A surface crowded with charged side chains poses an awkward problem for a binder, because every polar group it covers gives up water and needs something in return. The site considered here, on a galactose oxidase sequence from Brevibacillus reuszeri (possibly a single domain of the protein), is such a surface. It combines a loop rich in glycine and charged residues with neighbouring helical and strand positions.

Target sequence: MELLGEVTSPEPEPEPEPEPTGDHTLLVIKMISGLEKEFDLTSTEVDTFIDWYNNRADGRGKETYMFEKDMKGPFTARKDYVAFSKIQSFEVMEYSK

Starting sequence of the 63-residue minibinder: SNLRKAFMRFVRNLLYAIIKGIFDYLISRAKRKGGSQRLVNALEDTELALKMIVDEIFEGVDD

Predicted structure:
Amino acid sequence: MELLGEVTSPEPEPEPEPEPTGDHTLLVIKMISGLEKEFDLTSTEVDTFIDWYNNRADGRGKETYMFEKDMKGPFTARKDYVAFSKIQSFEVMEYSK
Amino acid sequence: SNLRKAFMRFVRNLLYAIIKGIFDYLISRAKRKGGSQRLVNALEDTELALKMIVDEIFEGVDD
Repeated sequence: MELLGEVTSPEPEPEPEPEPTGDHTLLVIKMISGLEKEFDLTSTEVDTFIDWYNNRADGRGKETYMFEKDMKGPFTARKDYVAFSKIQSFEVMEYSK
Repeated sequence: SNLRKAFMRFVRNLLYAIIKGIFDYLISRAKRKGGSQRLVNALEDTELALKMIVDEIFEGVDD
């Protein structure tokens, strides 16, 4: 029995582009309603979202994905949920500074 | 166990499709009948909540 997860763990790819020196990635999700949602994430967090999206497109995984952002102050955290079927497209913008 | 998990993934995906179909109809109807944006938002929030419930019921099915 072959586990699909084992073949999805490649080593870092050869350098088609320089690696970012800052840990800033902007994920912009366009919802089918026309609403755009922006999330400032680490590269790891973006990879997790993309893995979820690809799995859901394959009929696997949860229909909903949760983003959690710390709010200013110690009293609240913001949770923002998106449904796979409500995502029109998304854009990943990596930058280093 | 793989056959049982494949069947449960099918059932889960069927539930998502049913929820989507019902709420696409209700939201479209609300918009055509001049329903408020508050009503549309409530329907969308309800659809999301139902999908989250399905997510939890079927947790672990993709292991």

All structures and binding effects described here are computational estimates, not measurements. Each design is compared with its parent, the best design up to that point. At the start, the binder's first helix runs past the target's Arg56, Gly59 and Arg60, while its second lies against Lys62, Glu63, Thr64 and Tyr81. Both helices reach the target's Ser85 and Lys86.

The first design, N2M, scores level with the parent and is not kept. Position 2 lies at the beginning of the binder's first helix, where neither the polar asparagine nor the hydrophobic methionine stays in touch with the target.

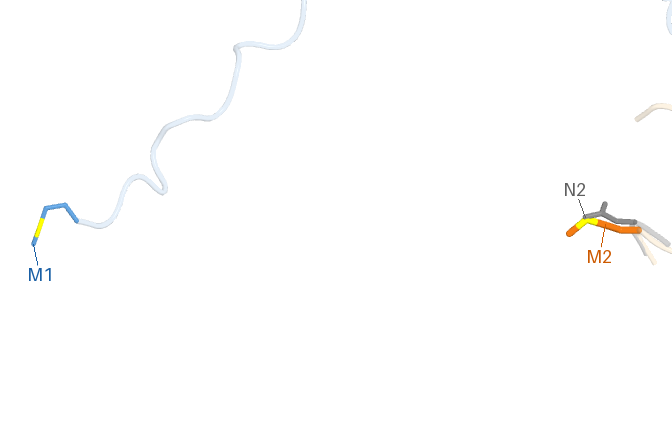
The N2M substitution near the target's Met1, with the old side chain in gray, the new one in orange and the target in blue. Only one of the repeated predictions is pictured each time, with dashes for its possible hydrogen bonds; the text goes by what most predictions agree on, which may be fewer bonds.

Combining Y16H, E47V and M52R gives a design that scores far below the parent, with no reliable binding mode. In the parent, binder Tyr16 rests against the target's Arg56 and Glu63 and hydrogen-bonds to the Glu63 backbone, Glu47 pairs with the target's Lys86, and Met52 covers Thr64 and Tyr81. A shorter ring, a lost carboxylate and a charge on a packing surface could each be responsible.

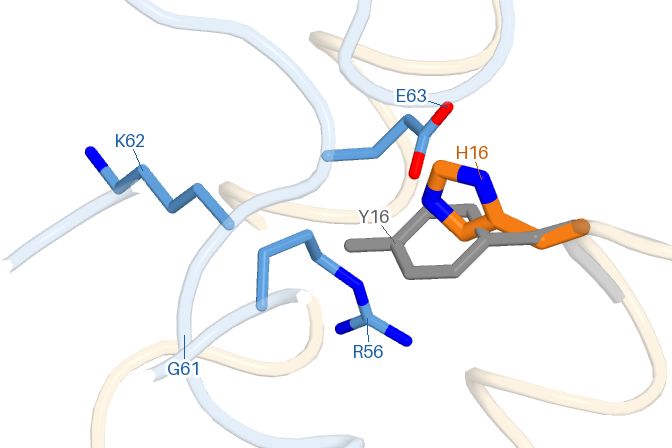
Y16H overlaid on the parent's pose, with target residues Arg56, Gly61, Lys62 and Glu63.

With L48M, K51R and E56S in the second helix, the score again falls far below the parent's and the placement becomes uncertain. Binder Leu48 originally lies on the target's Thr64 and Tyr81, while Lys51 and Glu56 form salt bridges to Glu63 and Lys62, respectively. Methionine and arginine preserve hydrophobicity and charge but alter shape, and serine gives up an ion pair. Their effects cannot be separated.

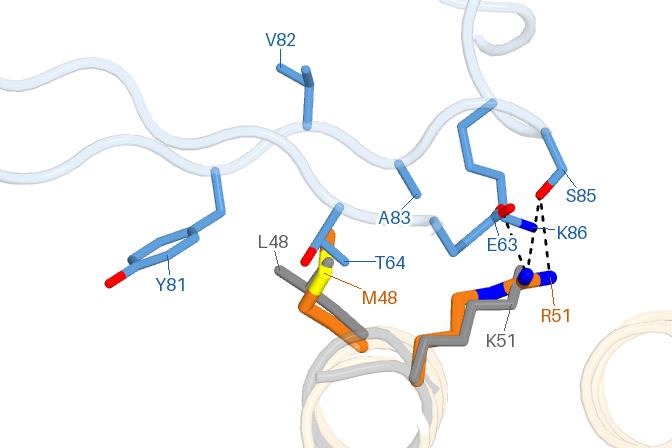
K51R and L48M, with target residues including Glu63, Thr64, Tyr81 and Ser85.

The design carrying E47K, E56R and D62E also scores far below the parent and cannot be docked with confidence. Charge reversal at binder positions 47 and 56 would set cations opposite the target's Lys86 and Lys62, making repulsion a plausible cause. The lengthening of Asp62, a binder loop residue that touches the target's Arg60 and hydrogen-bonds to the Gly61 backbone, may contribute too.

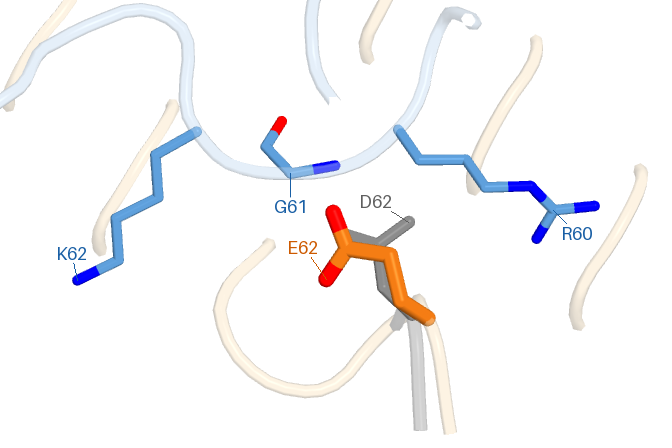
D62E superimposed on the parent's pose, beside target Arg60, Gly61 and Lys62.

On its own, D55K scores far below the parent. Binder Asp55, in the second helix, leans on the target's Lys62 and hydrogen-bonds to the backbone of Glu63 and Thr64 as well as the Thr64 side chain. A compact carboxylate is well suited to accepting such bonds. Lysine is long and a donor, which probably explains why no dependable pose remains.

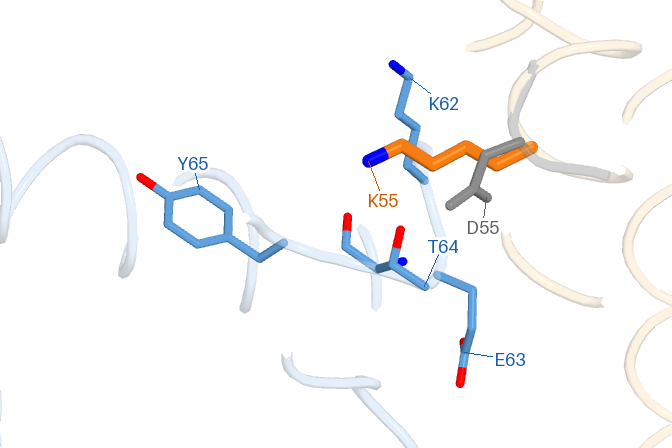
D55K placed on the parent's pose, with target Lys62, Glu63, Thr64 and Tyr65.

D55Y, at the same position, likewise scores far below the parent and leaves the complex poorly defined. Tyrosine brings no positive charge, so repulsion alone cannot account for the sensitivity of this position. More likely, a bulky ring cannot reproduce the close fit of aspartate to the target's backbone.

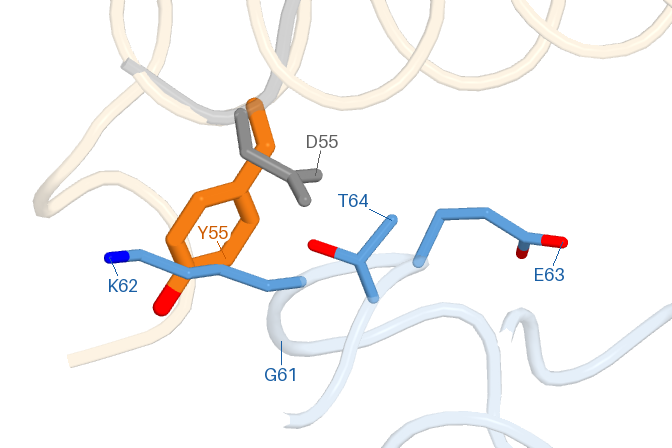
D55Y overlaid on the parent's pose, with target residues Gly61 through Thr64.

The substitution L48V yields a score far below the parent's, again without a trustworthy pose. Valine is still hydrophobic, but it is shorter than leucine and branches next to the backbone. It may fail to reach the target's Thr64 and Tyr81, and it is also less favorable in a helix.

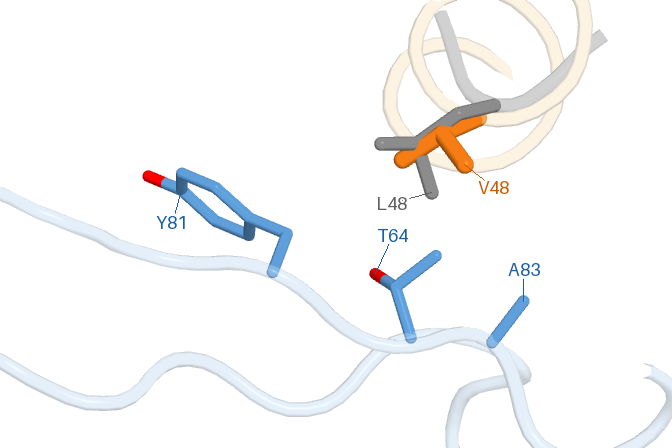
L48V facing target Thr64, Tyr81 and Ala83.

The next design, K51Q, scores far above the parent and replaces it. Binder Gln51 still lies against the target's Glu63 but loses lysine's salt bridge to that residue and its hydrogen bond to Ser85. Elsewhere, binder Asn13 gains packing against the target's Gly59. These contacts do not readily explain the improvement. One possibility is that partly burying a lysine on this largely basic surface costs more than its ion pair returns.

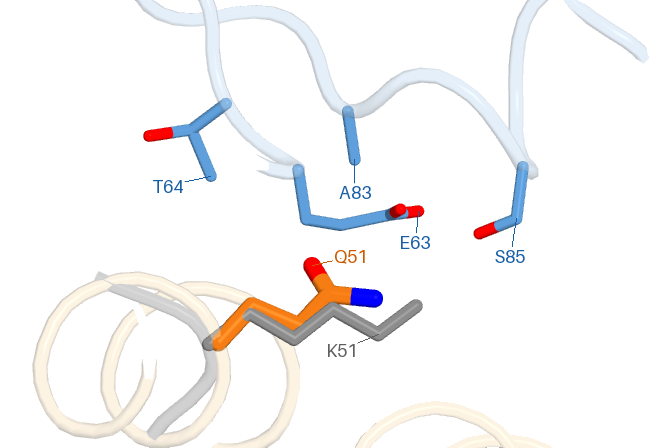
K51Q among target Glu63, Thr64, Ala83 and Ser85.

Introduced together, R12F, Y16E and L48H score far below the new parent, and no convincing arrangement emerges. Binder Arg12 had hydrogen-bonded to the backbone of the target's Gly59 and Gly61, despite lying near the like charge of Arg56. Phenylalanine cannot make those bonds, and the other substitutions remove Tyr16's ring and put a polar group in place of Leu48. Any of these changes could matter.

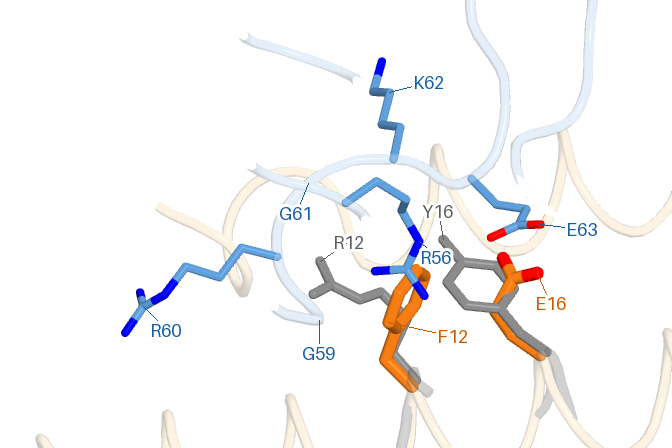
R12F and Y16E laid over the parent's pose, with target Arg56 and the loop from Gly59 to Glu63.

G35A scores about the same as the parent and is set aside. The added methyl group sits in the loop between the binder's helices, where neither glycine nor alanine makes a lasting contact with the target.

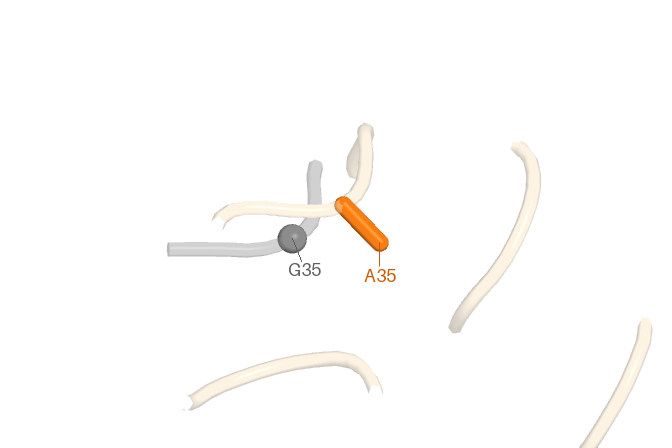
G35A, with no target residue near enough to be shown.

A design with R9L, Y16E and Q51Y scores below the parent. Binder Leu9 loses arginine's contact with the target's Arg60. Glu16 forms a salt bridge to Arg56, but it also sits beside the like charge of Glu63 and lacks tyrosine's backbone hydrogen bond. Tyr51 touches both Glu63 and Ala83. Meanwhile, binder Arg12 and Asn13 loosen their hold on Gly59, and Glu56 loses its pairing with Lys62. The pattern suggests a weaker grip on the target loop, although no single substitution can be blamed.

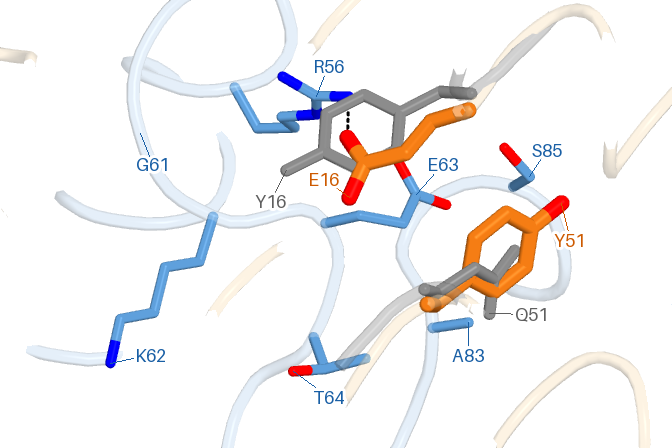
Y16E and Q51Y, with target residues including Arg56, Glu63, Ala83 and Ser85.

The combination of G35A, A49S and Q51Y scores above the parent, and all three substitutions are carried forward. Binder Tyr51 keeps glutamine's contact with the target's Glu63, extends onto Ala83 and hydrogen-bonds to Ser85, offering a broad surface and a polar tip without a charge. It is the likeliest source of the gain, since Ala35 and Ser49 make no persistent target contact and G35A alone was neutral. An indirect effect of Ser49 remains possible.

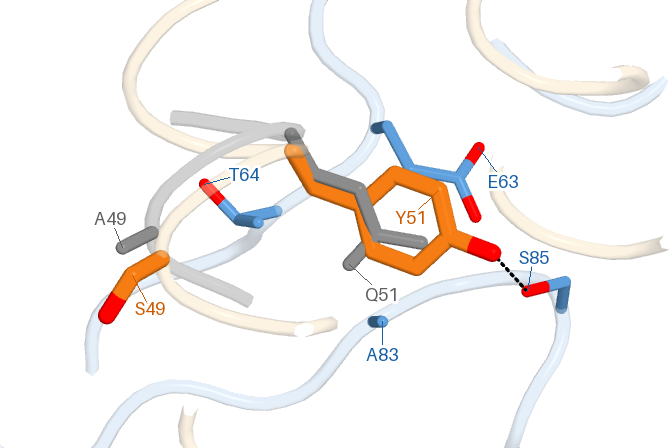
Q51Y and A49S, with target Glu63, Thr64, Ala83 and Ser85.

On this background, R9K, E47S and L48F together score below the parent. Binder Phe48 spreads over the target's Thr64, Tyr81, Val82 and Ala83, where leucine in this parent touches only Tyr81. Lys9 has no stable partner, and Ser47 keeps only a hydrogen bond to the target's Lys86, which now pairs with binder Glu44 and no longer with Asp24 or Glu47. The binder's first helix also loses the contact of Lys20 with Ser85 and the bond from Arg12 to Gly59. The wider packing apparently does not make up for this rearrangement.

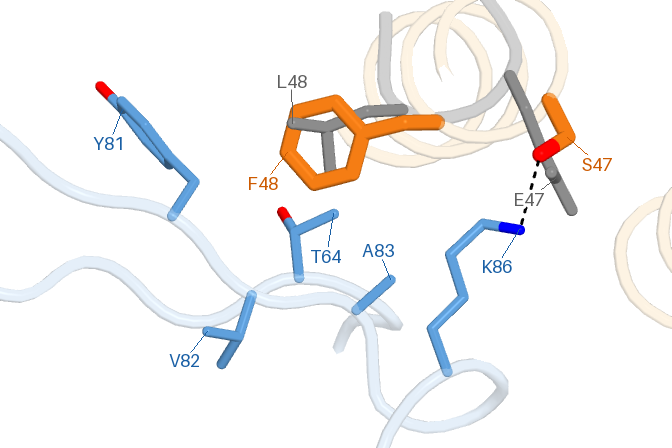
L48F and E47S, with target Thr64, Tyr81, Val82, Ala83 and Lys86.

D55N scores below the parent. Binder Asn55 still touches the target's Lys62 and hydrogen-bonds to the Thr64 side chain, but the bonds to the Glu63 and Thr64 backbone disappear. Binder Met52 slips off Thr64 as Tyr51 comes into contact with it. Because asparagine is nearly the size of aspartate, the loss points to a need for the carboxylate itself, while the similar shape may explain why it is better tolerated than lysine or tyrosine.

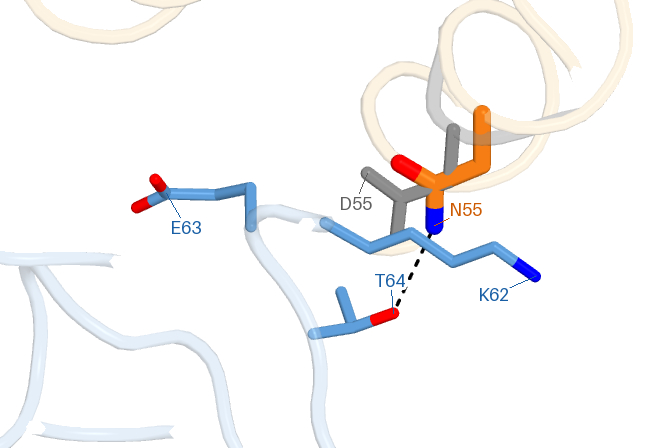
D55N beside target Lys62, Glu63 and Thr64.

With Y51N, M52F and D55Y, the design scores far below the parent and has no well-determined pose. Asparagine is probably too short to span the target's Glu63, Ala83 and Ser85, and phenylalanine puts a rigid ring where methionine adapts to Thr64 and Tyr81. D55Y was already very damaging alone in the starting sequence and may suffice to explain the result.

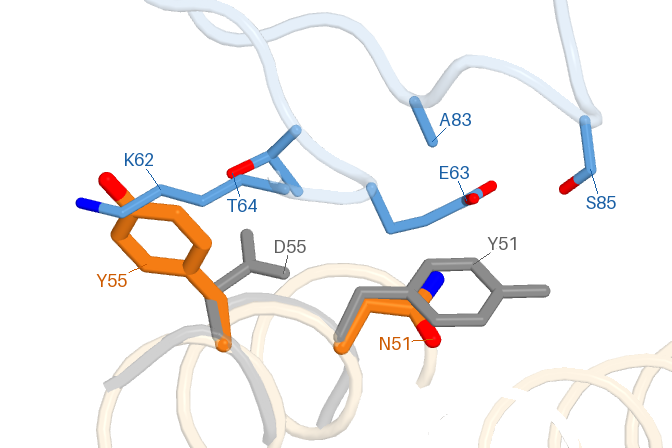
D55Y and Y51N superimposed on the parent's pose, with target Lys62, Glu63, Thr64, Ala83 and Ser85.

The set E44T, M52W and D55T also scores far below the parent, with its position on the target unresolved. Binder Glu44 only grazes the target's Ser33, so suspicion falls on the other substitutions. Tryptophan may crowd Thr64 and Tyr81, and threonine lacks the carboxylate that engages the target's backbone.

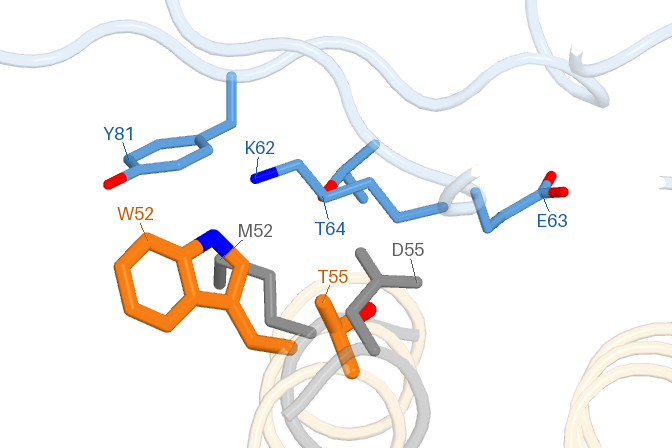
D55T and M52W, with target Lys62, Glu63, Thr64 and Tyr81.

V40I, E44D and T46L together score on a par with the parent and are not retained. Positions 40 and 46 of the binder's second helix have no sustained target contact before or after. Position 44 trades a glancing contact with the target's Ser33 for an equally faint one with Lys86, consistent with a peripheral role.

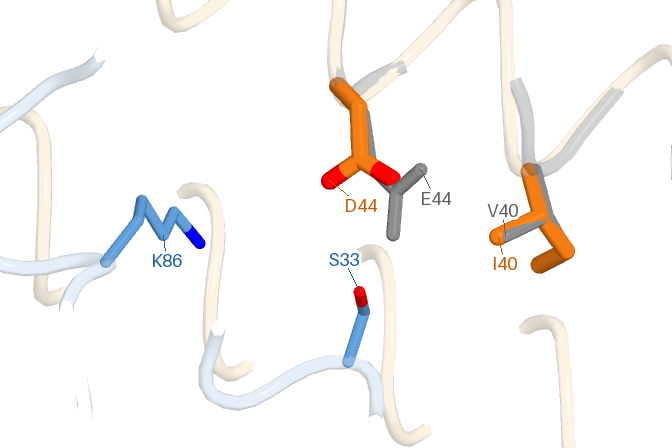
E44D and V40I, with target Ser33 and Lys86.

The best design overall carries G35A, A49S and K51Y relative to the start, the last reached by way of glutamine. It scores far above the starting design, and its interface is predicted with confidence.

Final sequence: SNLRKAFMRFVRNLLYAIIKGIFDYLISRAKRKGASQRLVNALEDTELSLYMIVDEIFEGVDD

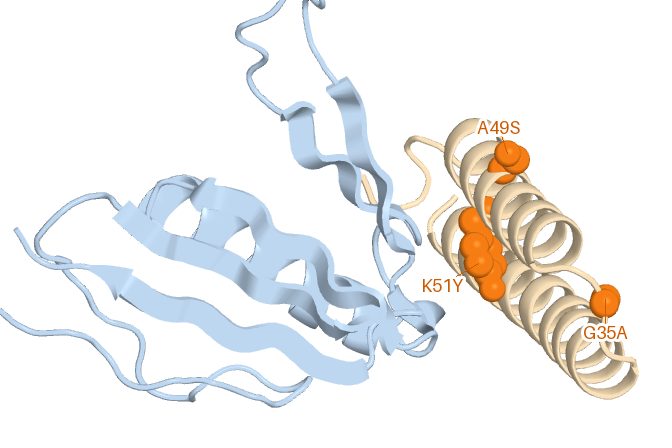
The final complex, with the target in pale blue, the binder in pale orange and the side chains that differ from the start as orange spheres.

For this target, the predictions favor a binder that grips the exposed backbone from Gly59 to Thr64 and packs against the adjoining strand residues. The clearest preferences lie in the binder's second helix: aspartate at 55 to accept hydrogen bonds, leucine at 48 against Tyr81, and an uncharged, fairly long polar residue at 51, with tyrosine reaching Glu63, Ala83 and Ser85. The best model also retains binder Met52 on Thr64 and Tyr81, Arg12, Asn13, Tyr16 and Asp62 along the target loop, and the acidic Asp24 and Glu47 facing Lys86, although none of these was tested alone. The predictions argue against replacing Asp55, shortening Leu48 or keeping lysine at 51 and, less directly, against cations opposite the target's lysines or bulky rings at 52. Substitutions confined to the margins of the interface or beyond leave predicted binding essentially unchanged.